Antibody variants against the group-specific protein from Bacillus

Target, the Bacillus group-specific protein: MTFEDNRKLGIQQGCIVITDQSQYLVVKKNENYSLLSIATAECINFEVSLEHLEEMVQVDLKEKIQDIIPPENIKIVAQNRI

Starting antibody Fv, with heavy and light chains each numbered sequentially: VH: QVQLQESGPGLVKPSETLSLTCTVSGFSHSDLWLHWVRQAPGKGLEWLGVINSDGTTTYNTPFTSRLTISVDTSKNQFSLKLSSVTAADTAVYYCAREKSSYLDHWGQGTLVTVSS VL: EIVLTQSPDFQSVTPKEKVTITCRASQSVSSLLHWYQQKPDQSPKLLIKHATTLVSGIPSRFSGSGSGTDFTLTINSLEAEDAATYYCQQERNLRATFGQGTKLEIK

Predicted complex (target, then binder):
């Protein structure tokens, strides 16, 4: 059994990218990846592979990535329900 | 709410330096991207350059020898200086804030006339 | 430099008709193409961000489509207040460019 620290991996499908401006869920559409804003549900449809998405966030959107949360560390909680 | 206001002299003599200030308010701005855009009378929008609050700057290529864009973060002020002006530099000058590659807030613009 | 070319340069349109304006980029800008409306003596106003996302407060008769190099702004039932000049804009590699503009007038 081998453990590697995958917390240093870049952006992957289903992760949340936290920037200084927004929180995005990384989604796949056909062979392209997009960013879904968690707060607004607005989608930025990129026509790029996963490996180029980080650069587009930092260079083209000019948002500083502060954290990348892998999908296994994400939990959706509904609050204040009756 | 973010607000932008351009200010500066409305008349500049040929060969002198055009100098404008954009004051930004209504938002925490530790990492702000601000653009300068101008529009000659009856013409389209012309991008001049962009600056970040950290001083990182890119100029439109035709202006690299004459244009200086700067920031004073303590005053939330951005400045534009365009040297050696001619009548071709007569325009309305706008500052605009960038978010996620688009310009979501624009100042009202200030007309600068280059004339003797 | 990424050049944005709009078509048409000018269009005279009857109210209630559908209007289509195109913007073509000289190289791919992905979905990072934005549309602005500018009325006489006013600052530009953002209408559509990221090719297709309608900005809050903008009437739903406005829509955007396209990706890569070919983009379209559509006004599905033109109203008199839509008489204005429309610009597309992109920014890649810290360099922004605008299309040359499309002026709409009401017949």
């Amino acid at each position: 059994m081998t453990f590697e620290d995958n917390r240093k991996l870049g952006i992957q499908q289903g992760c949340i990218v936290i920037t200084d401006q927004s929180q995005y869920l990384v989604v796949k559409k056909n062979e392209n990846y997009s960013l879904l804003s968690i707060a607004t549900a607005e989608c930025i449809n990129f026509e790029v592979s996963l490996e180029h998405l980080e650069e587009m966030v930092q260079v083209d959107l000019k948002e500083k990535i502060q954290d990348i949360i892998p999908p296994e560390n994400i939990k959706i909680v509904a609050q204040n329900r009756i | 709410q973010v607000q932008l206001q351009e200010s500066g002299p409305g008349l500049v003599k040929p060969s002198e330096t055009l100098s404008l200030t954009c004051t930004v308010s209504g938002f925490s701005h530790s990492d702000l991207w601000l653009h300068w855009v101008r529009q000659a009378p009856g013409k389209g929008l012309e991008w001049l350059g962009v600056i970040n609050s950290d001083g990182t700057t890119t100029y439109n290529t035709p202006f690299t020898s004459r244009l200086t864009i700067s920031v004073d973060t303590s005053k939330n002020q951005f400045s534009l200086k365009l040297s050696s002006v001619t009548a071709a530099d007569t325009a309305v000058y706008y500052c605009a804030r960038e978010k996620s590659s688009y310009l979501d807030h624009w100042g009202q613009g200030t007309l600068v006339t280059v004339s003797s | 430099e990424i050049v944005l070319t709009q078509s048409p340069d000018f269009q005279s349109v009857t109210p209630k008709e559908k209007v289509t304006i195109t913007c073509r980029a000289s190289q791919s800008v992905s979905s990072l193409l934005h549309w602005y409306q500018q009325k006489p003596d006013q600052s530009p106003k953002l209408l559509i961000k990221h090719a297709t996302t309608l900005v809050s407060g903008i009437p739903s008769r406005f829509s955007g489509s396209g990706s890569g190099t070919d983009f379209t702004l559509t006004i599905n039932s033109l109203e008199a207040e839509d008489a204005a000049t429309y610009y597309c804009q992109q920014e890649r590699n810290l360099r922004a460019t605008f299309g040359q503009g499309t002026k709409l007038e009401i017949k």

Every effect described here came from a structure prediction model's assessment of the interface, so structures and outcomes alike were computed rather than measured.

Mutant 1. Glycine in place of light Ser31 ranked worse than the starting design, which remained the baseline. In CDR-L1, the serine had rested against target Asn45 and hydrogen-bonded to its backbone. The mutant could not be placed on the target with confidence, so its contacts were unknown. Glycine has no side chain and loosens a loop, and either effect could have accounted for the drop.

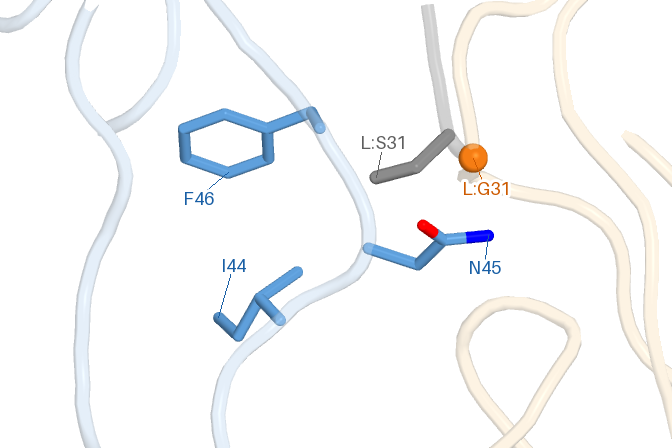
Glycine in place of light Ser31 near target Ile44, Asn45 and Phe46, with the old side chain gray, the new residue orange and the target blue. Throughout, dashed lines are the polar contacts of just the one model drawn; the text goes by what most predictions agree on, which may be fewer bonds.

Mutant 2. With threonine in place of light His50, the design ranked far worse than the baseline. This CDR-L2 histidine had packed against Ile44, on a strand of the target. No reliable pose emerged for the mutant, but a short, branched threonine probably could not cover the isoleucine as the flat ring had. Histidine stayed.

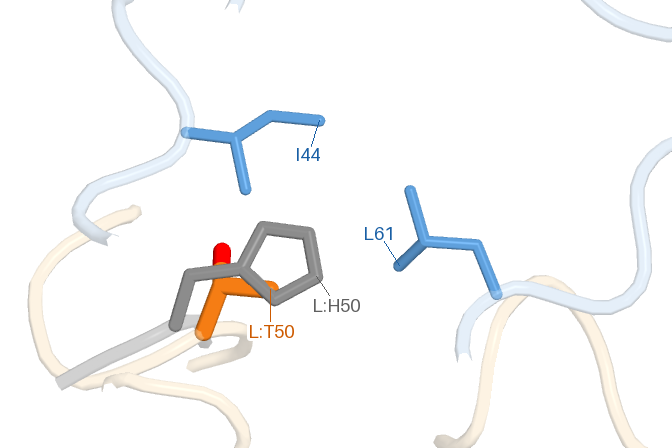
Threonine in place of light His50, with target Ile44 and Leu61.

Mutant 3. Isoleucine in place of light Ser30 ranked about level with the baseline and was not kept. The CDR-L1 serine had hydrogen-bonded to the backbone of target Glu47, whereas isoleucine lay against target Phe46 and Met56. A polar contact seemed to have been traded for hydrophobic packing of similar worth.

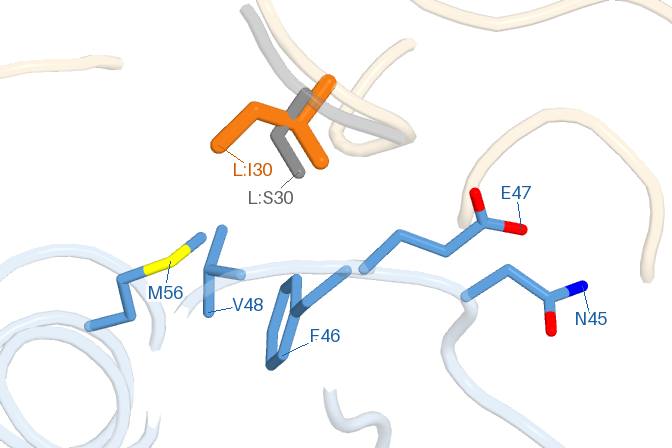
Isoleucine in place of light Ser30, with target Phe46, Glu47 and Met56.

Mutant 4. Histidine in place of light Lys49 ranked far worse, leaving the baseline as it was. Although it belonged to the framework, the lysine had formed a salt bridge with target Glu42. Histidine is shorter and mostly uncharged at neutral pH, so it probably could not sustain that pairing, though the mutant's placement was too uncertain to show this.

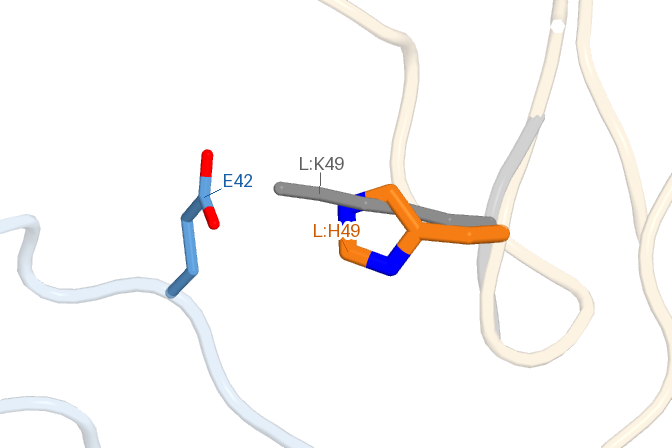
Histidine in place of light Lys49, laid onto the baseline pose beside target Glu42.

Mutant 5. Proline in place of heavy Ser100 gave a far worse ranking and was set aside. From CDR-H3, the serine had made a hydrogen bond to target Glu63. Proline has neither a hydroxyl nor a backbone NH to donate, and its ring restricts the shape of a loop. Without a trustworthy pose, a lost bond and a distorted loop both remained plausible causes.

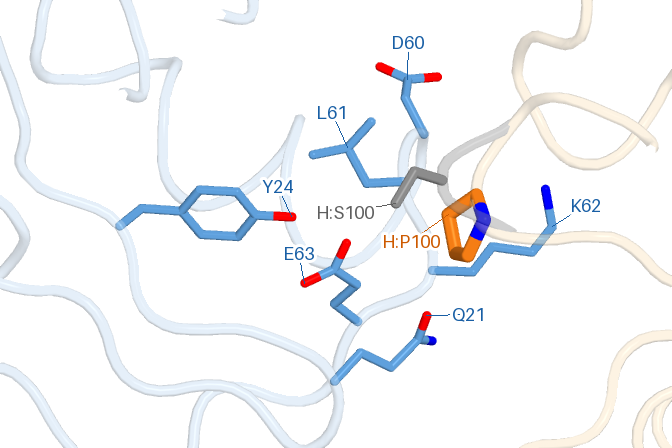
Proline in place of heavy Ser100, laid onto the baseline pose near target Leu61, Lys62 and Glu63.

Mutant 6. Asparagine in place of light Glu91 ranked better, and this mutant became the baseline. The CDR-L3 glutamate had formed a salt bridge with target Lys62, which asparagine only grazed, and light Ser31 also lost its packing against target Asn45. The contacts alone therefore did not explain the gain. One possibility was that heavy Glu98 already paired with that lysine, so a second carboxylate cost more to remove from water than it repaid.

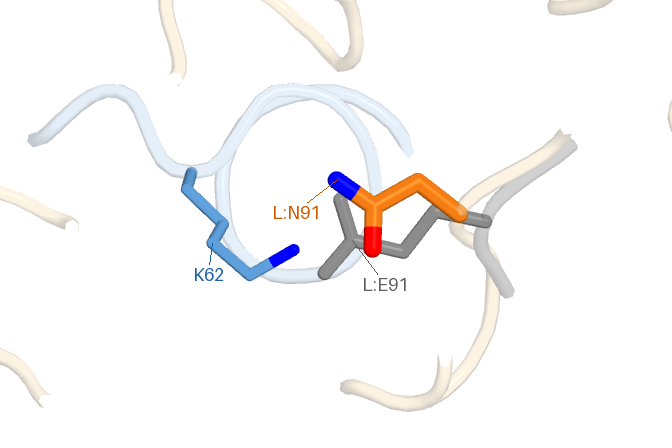
Asparagine in place of light Glu91, with target Lys62.

Mutant 7. The design ranked better with glycine in place of light Leu94, and the change was carried forward. Leucine had packed against target Lys62 from CDR-L3, while glycine scarcely reached it. However, neighbouring light Asn93 gained a backbone hydrogen bond to target Asp60, and light Ser31 regained its packing against target Asn45. Removing a bulky hydrophobic group may have let the loop settle more comfortably on this charged surface.

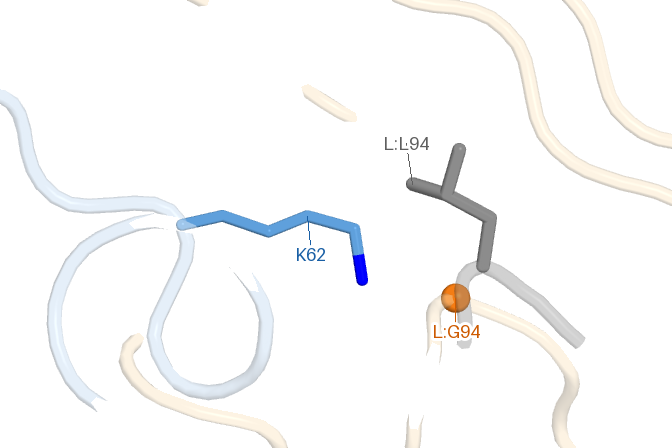
Glycine in place of light Leu94, with target Lys62.

Mutant 8. Phenylalanine in place of light Ser30 ranked worse than the baseline, so serine stayed. The hydrogen bond to the backbone of target Glu47 gave way to packing against target Phe46, Val48 and Met56. Isoleucine had broken even on a similar trade, which suggested that this spot tolerated a moderate hydrophobic group but accommodated an aromatic ring less easily.

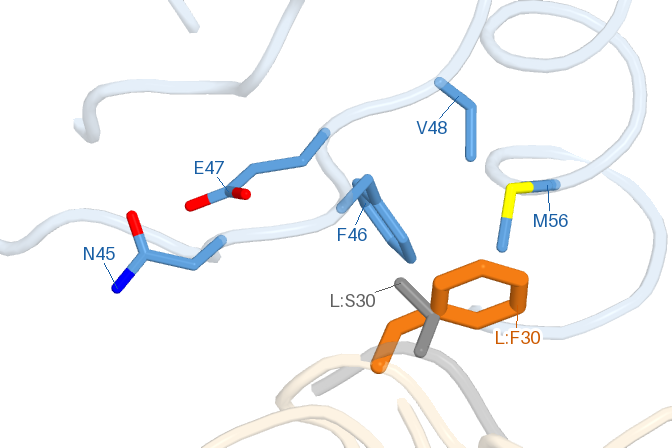
Phenylalanine in place of light Ser30, with target Phe46, Glu47, Val48 and Met56.

Mutant 9. With tyrosine in place of light Leu32, the mutant ranked far worse and was dropped. This CDR-L1 leucine had nestled against target Phe46, Asp60 and Leu61, spanning two separate stretches of the target chain. The prediction offered no dependable arrangement for the mutant. A longer, rigid side chain with a polar tip may simply not have fitted the space.

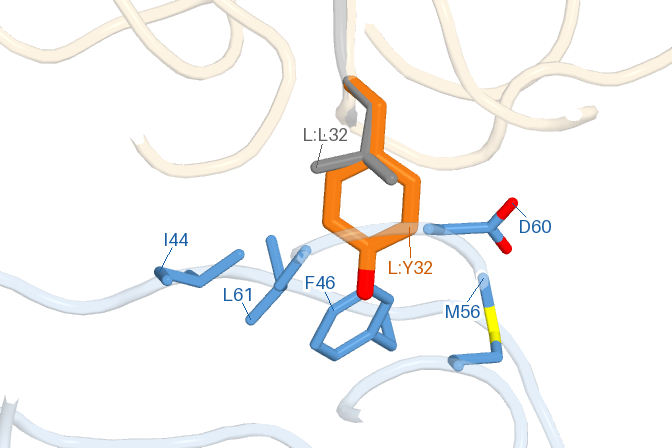
Tyrosine in place of light Leu32, laid onto the baseline pose near target Phe46, Asp60 and Leu61.

Mutant 10. Tryptophan in place of light Asn91 ranked far worse, and the baseline kept its asparagine. That residue had only brushed target Asp60 and Lys62, whereas tryptophan packed against both and hydrogen-bonded to the aspartate's backbone. The added contacts did not account for the fall. Since asparagine had also outranked glutamate, the position appeared to suit a small, neutral side chain, perhaps because it left room around the target lysine.

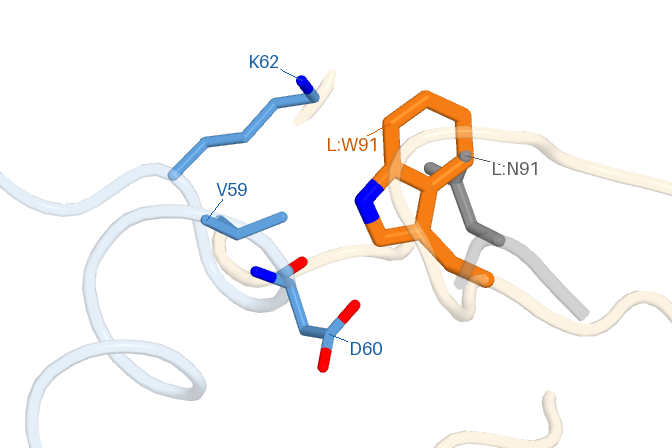
Tryptophan in place of light Asn91, with target Val59, Asp60 and Lys62.

Mutant 11. Asparagine in place of heavy Asp31 earned a better ranking and joined the baseline. In CDR-H1, the aspartate had packed against target Lys64 and formed a salt bridge with it, but had also sat near the negative charge of target Asp20. Asparagine kept the lysine packing, lay against target Asp20 and hydrogen-bonded to it, and made another hydrogen bond to the backbone of target Lys62. An amide is about the size of a carboxylate but can donate hydrogen bonds, and turning repulsion into attraction apparently outweighed the lost salt bridge.

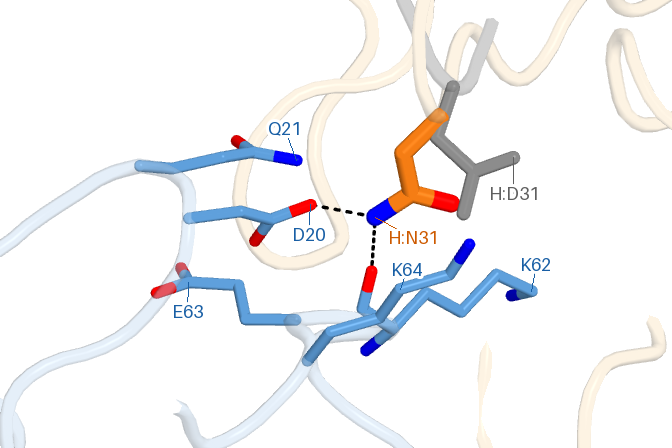
Asparagine in place of heavy Asp31, with target Asp20, Lys62 and Lys64.

Mutant 12. Isoleucine in place of heavy Trp33 ranked worse and was not adopted. Both side chains packed against target Lys62 from CDR-H1, and in the mutant heavy Asn52 gained a hydrogen bond to that lysine. Heavy Asn31, however, lost its packing against target Asp20 and Lys64, along with its bond to the backbone of target Lys62. The broad indole ring may thus have helped to position the rest of its loop.

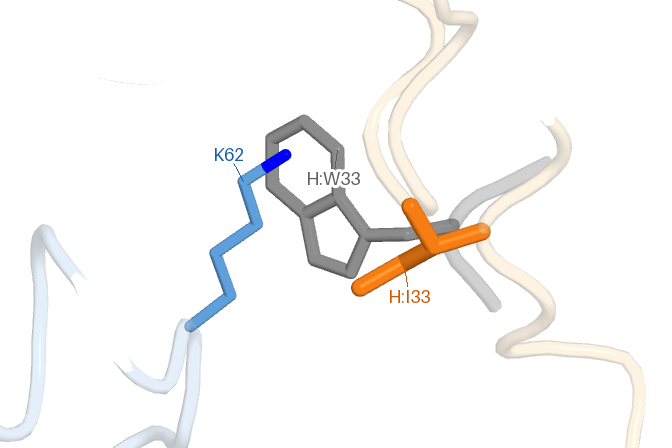
Isoleucine in place of heavy Trp33, with target Lys62.

Mutant 13. Asparagine in place of light Leu54 left the ranking essentially unchanged, and the baseline stood. Either residue at this CDR-L2 position made only glancing contact with target Glu42. The switch from hydrophobic to polar probably mattered little because it lay at the fringe of the interface.

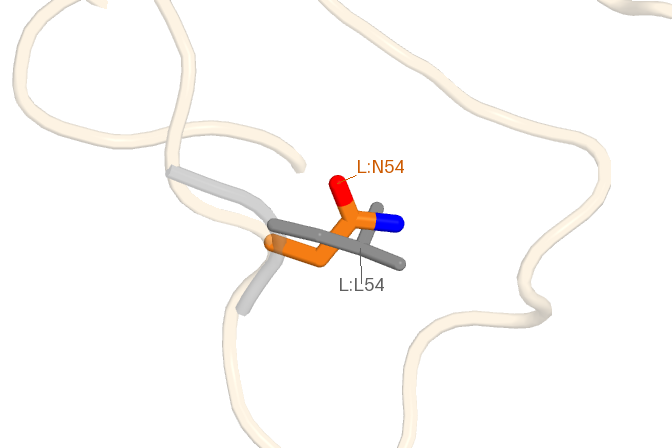
Asparagine in place of light Leu54, with no target residue near enough to be drawn.

Mutant 14. With asparagine in place of light Gly94, the design ranked about the same, so glycine was retained. Where glycine had hardly met target Lys62, asparagine packed against it and hydrogen-bonded to it, but the backbone bond from light Asn93 to target Asp60 disappeared. The gain and loss may have cancelled. Leucine had also lacked that backbone bond while offering no polar contact in return, consistent with its lower rank.

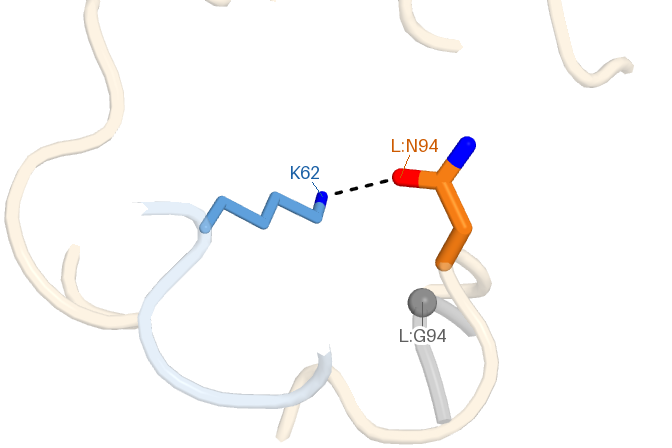
Asparagine in place of light Gly94, with target Lys62.

Mutant 15. Glutamate in place of heavy Ser101 ranked far worse and was discarded. Both residues only skimmed target Asp60 and Leu61 from CDR-H3. Light Asn93 lost its backbone bond to target Asp60, but the previous mutant had tolerated that loss, so the contacts explained little. A plausible cause was the new negative charge close to the target aspartate.

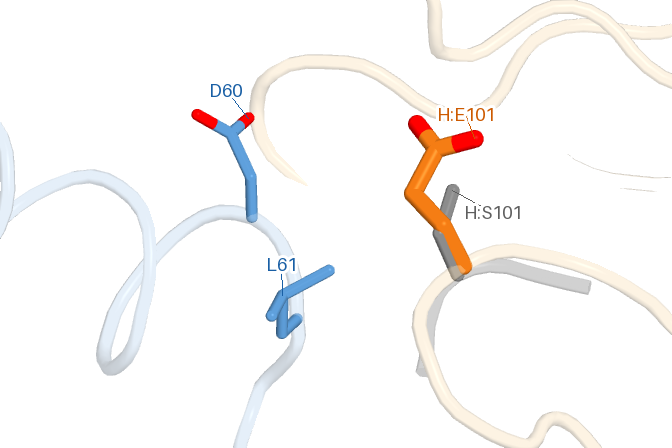
Glutamate in place of heavy Ser101, with target Asp60 and Leu61.

The best design overall was mutant 11, which combined asparagine in place of light Glu91, glycine in place of light Leu94 and asparagine in place of heavy Asp31. It ranked far better than the start, and its interface was predicted with moderate confidence.

Final sequence: VH: QVQLQESGPGLVKPSETLSLTCTVSGFSHSNLWLHWVRQAPGKGLEWLGVINSDGTTTYNTPFTSRLTISVDTSKNQFSLKLSSVTAADTAVYYCAREKSSYLDHWGQGTLVTVSS VL: EIVLTQSPDFQSVTPKEKVTITCRASQSVSSLLHWYQQKPDQSPKLLIKHATTLVSGIPSRFSGSGSGTDFTLTINSLEAEDAATYYCQQNRNGRATFGQGTKLEIK

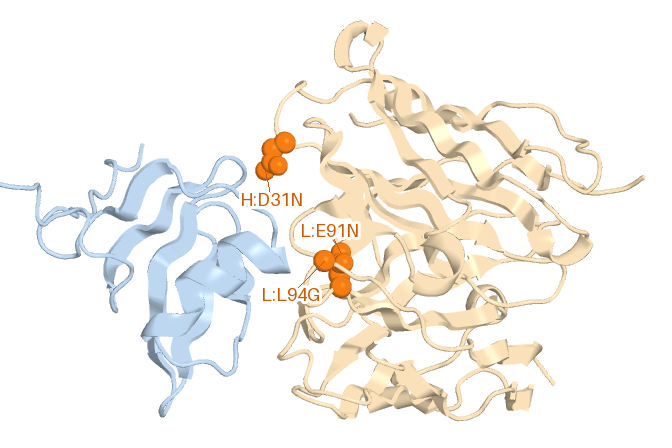
The whole final complex, with the target pale blue, the binder pale orange and the side chains that differ from the start as orange spheres.

Taken together, the predictions favored a binder that met the target's charged stretch from Asp60 to Lys64 with a few well-placed partners. Heavy Glu98 paired with target Lys62 and light Arg92 with target Asp60, though neither was varied. Alongside them, the preferred residues were a broad aromatic at heavy 33, serines at heavy 100 and 101, neutral amides at heavy 31 and light 91, and glycine or asparagine at light 94. Along target Glu42 to Glu47, the predictions favored a long positive side chain at light 49, a histidine ring at light 50, serine at light 31 and a leucine-sized hydrophobic group at light 32. Light 30 accepted serine or isoleucine, and light 54 leucine or asparagine. The rankings argued against extra acidic groups near target Asp20 or Asp60, large aromatics at light 30, 32 and 91, leucine at light 94, and proline at heavy 100.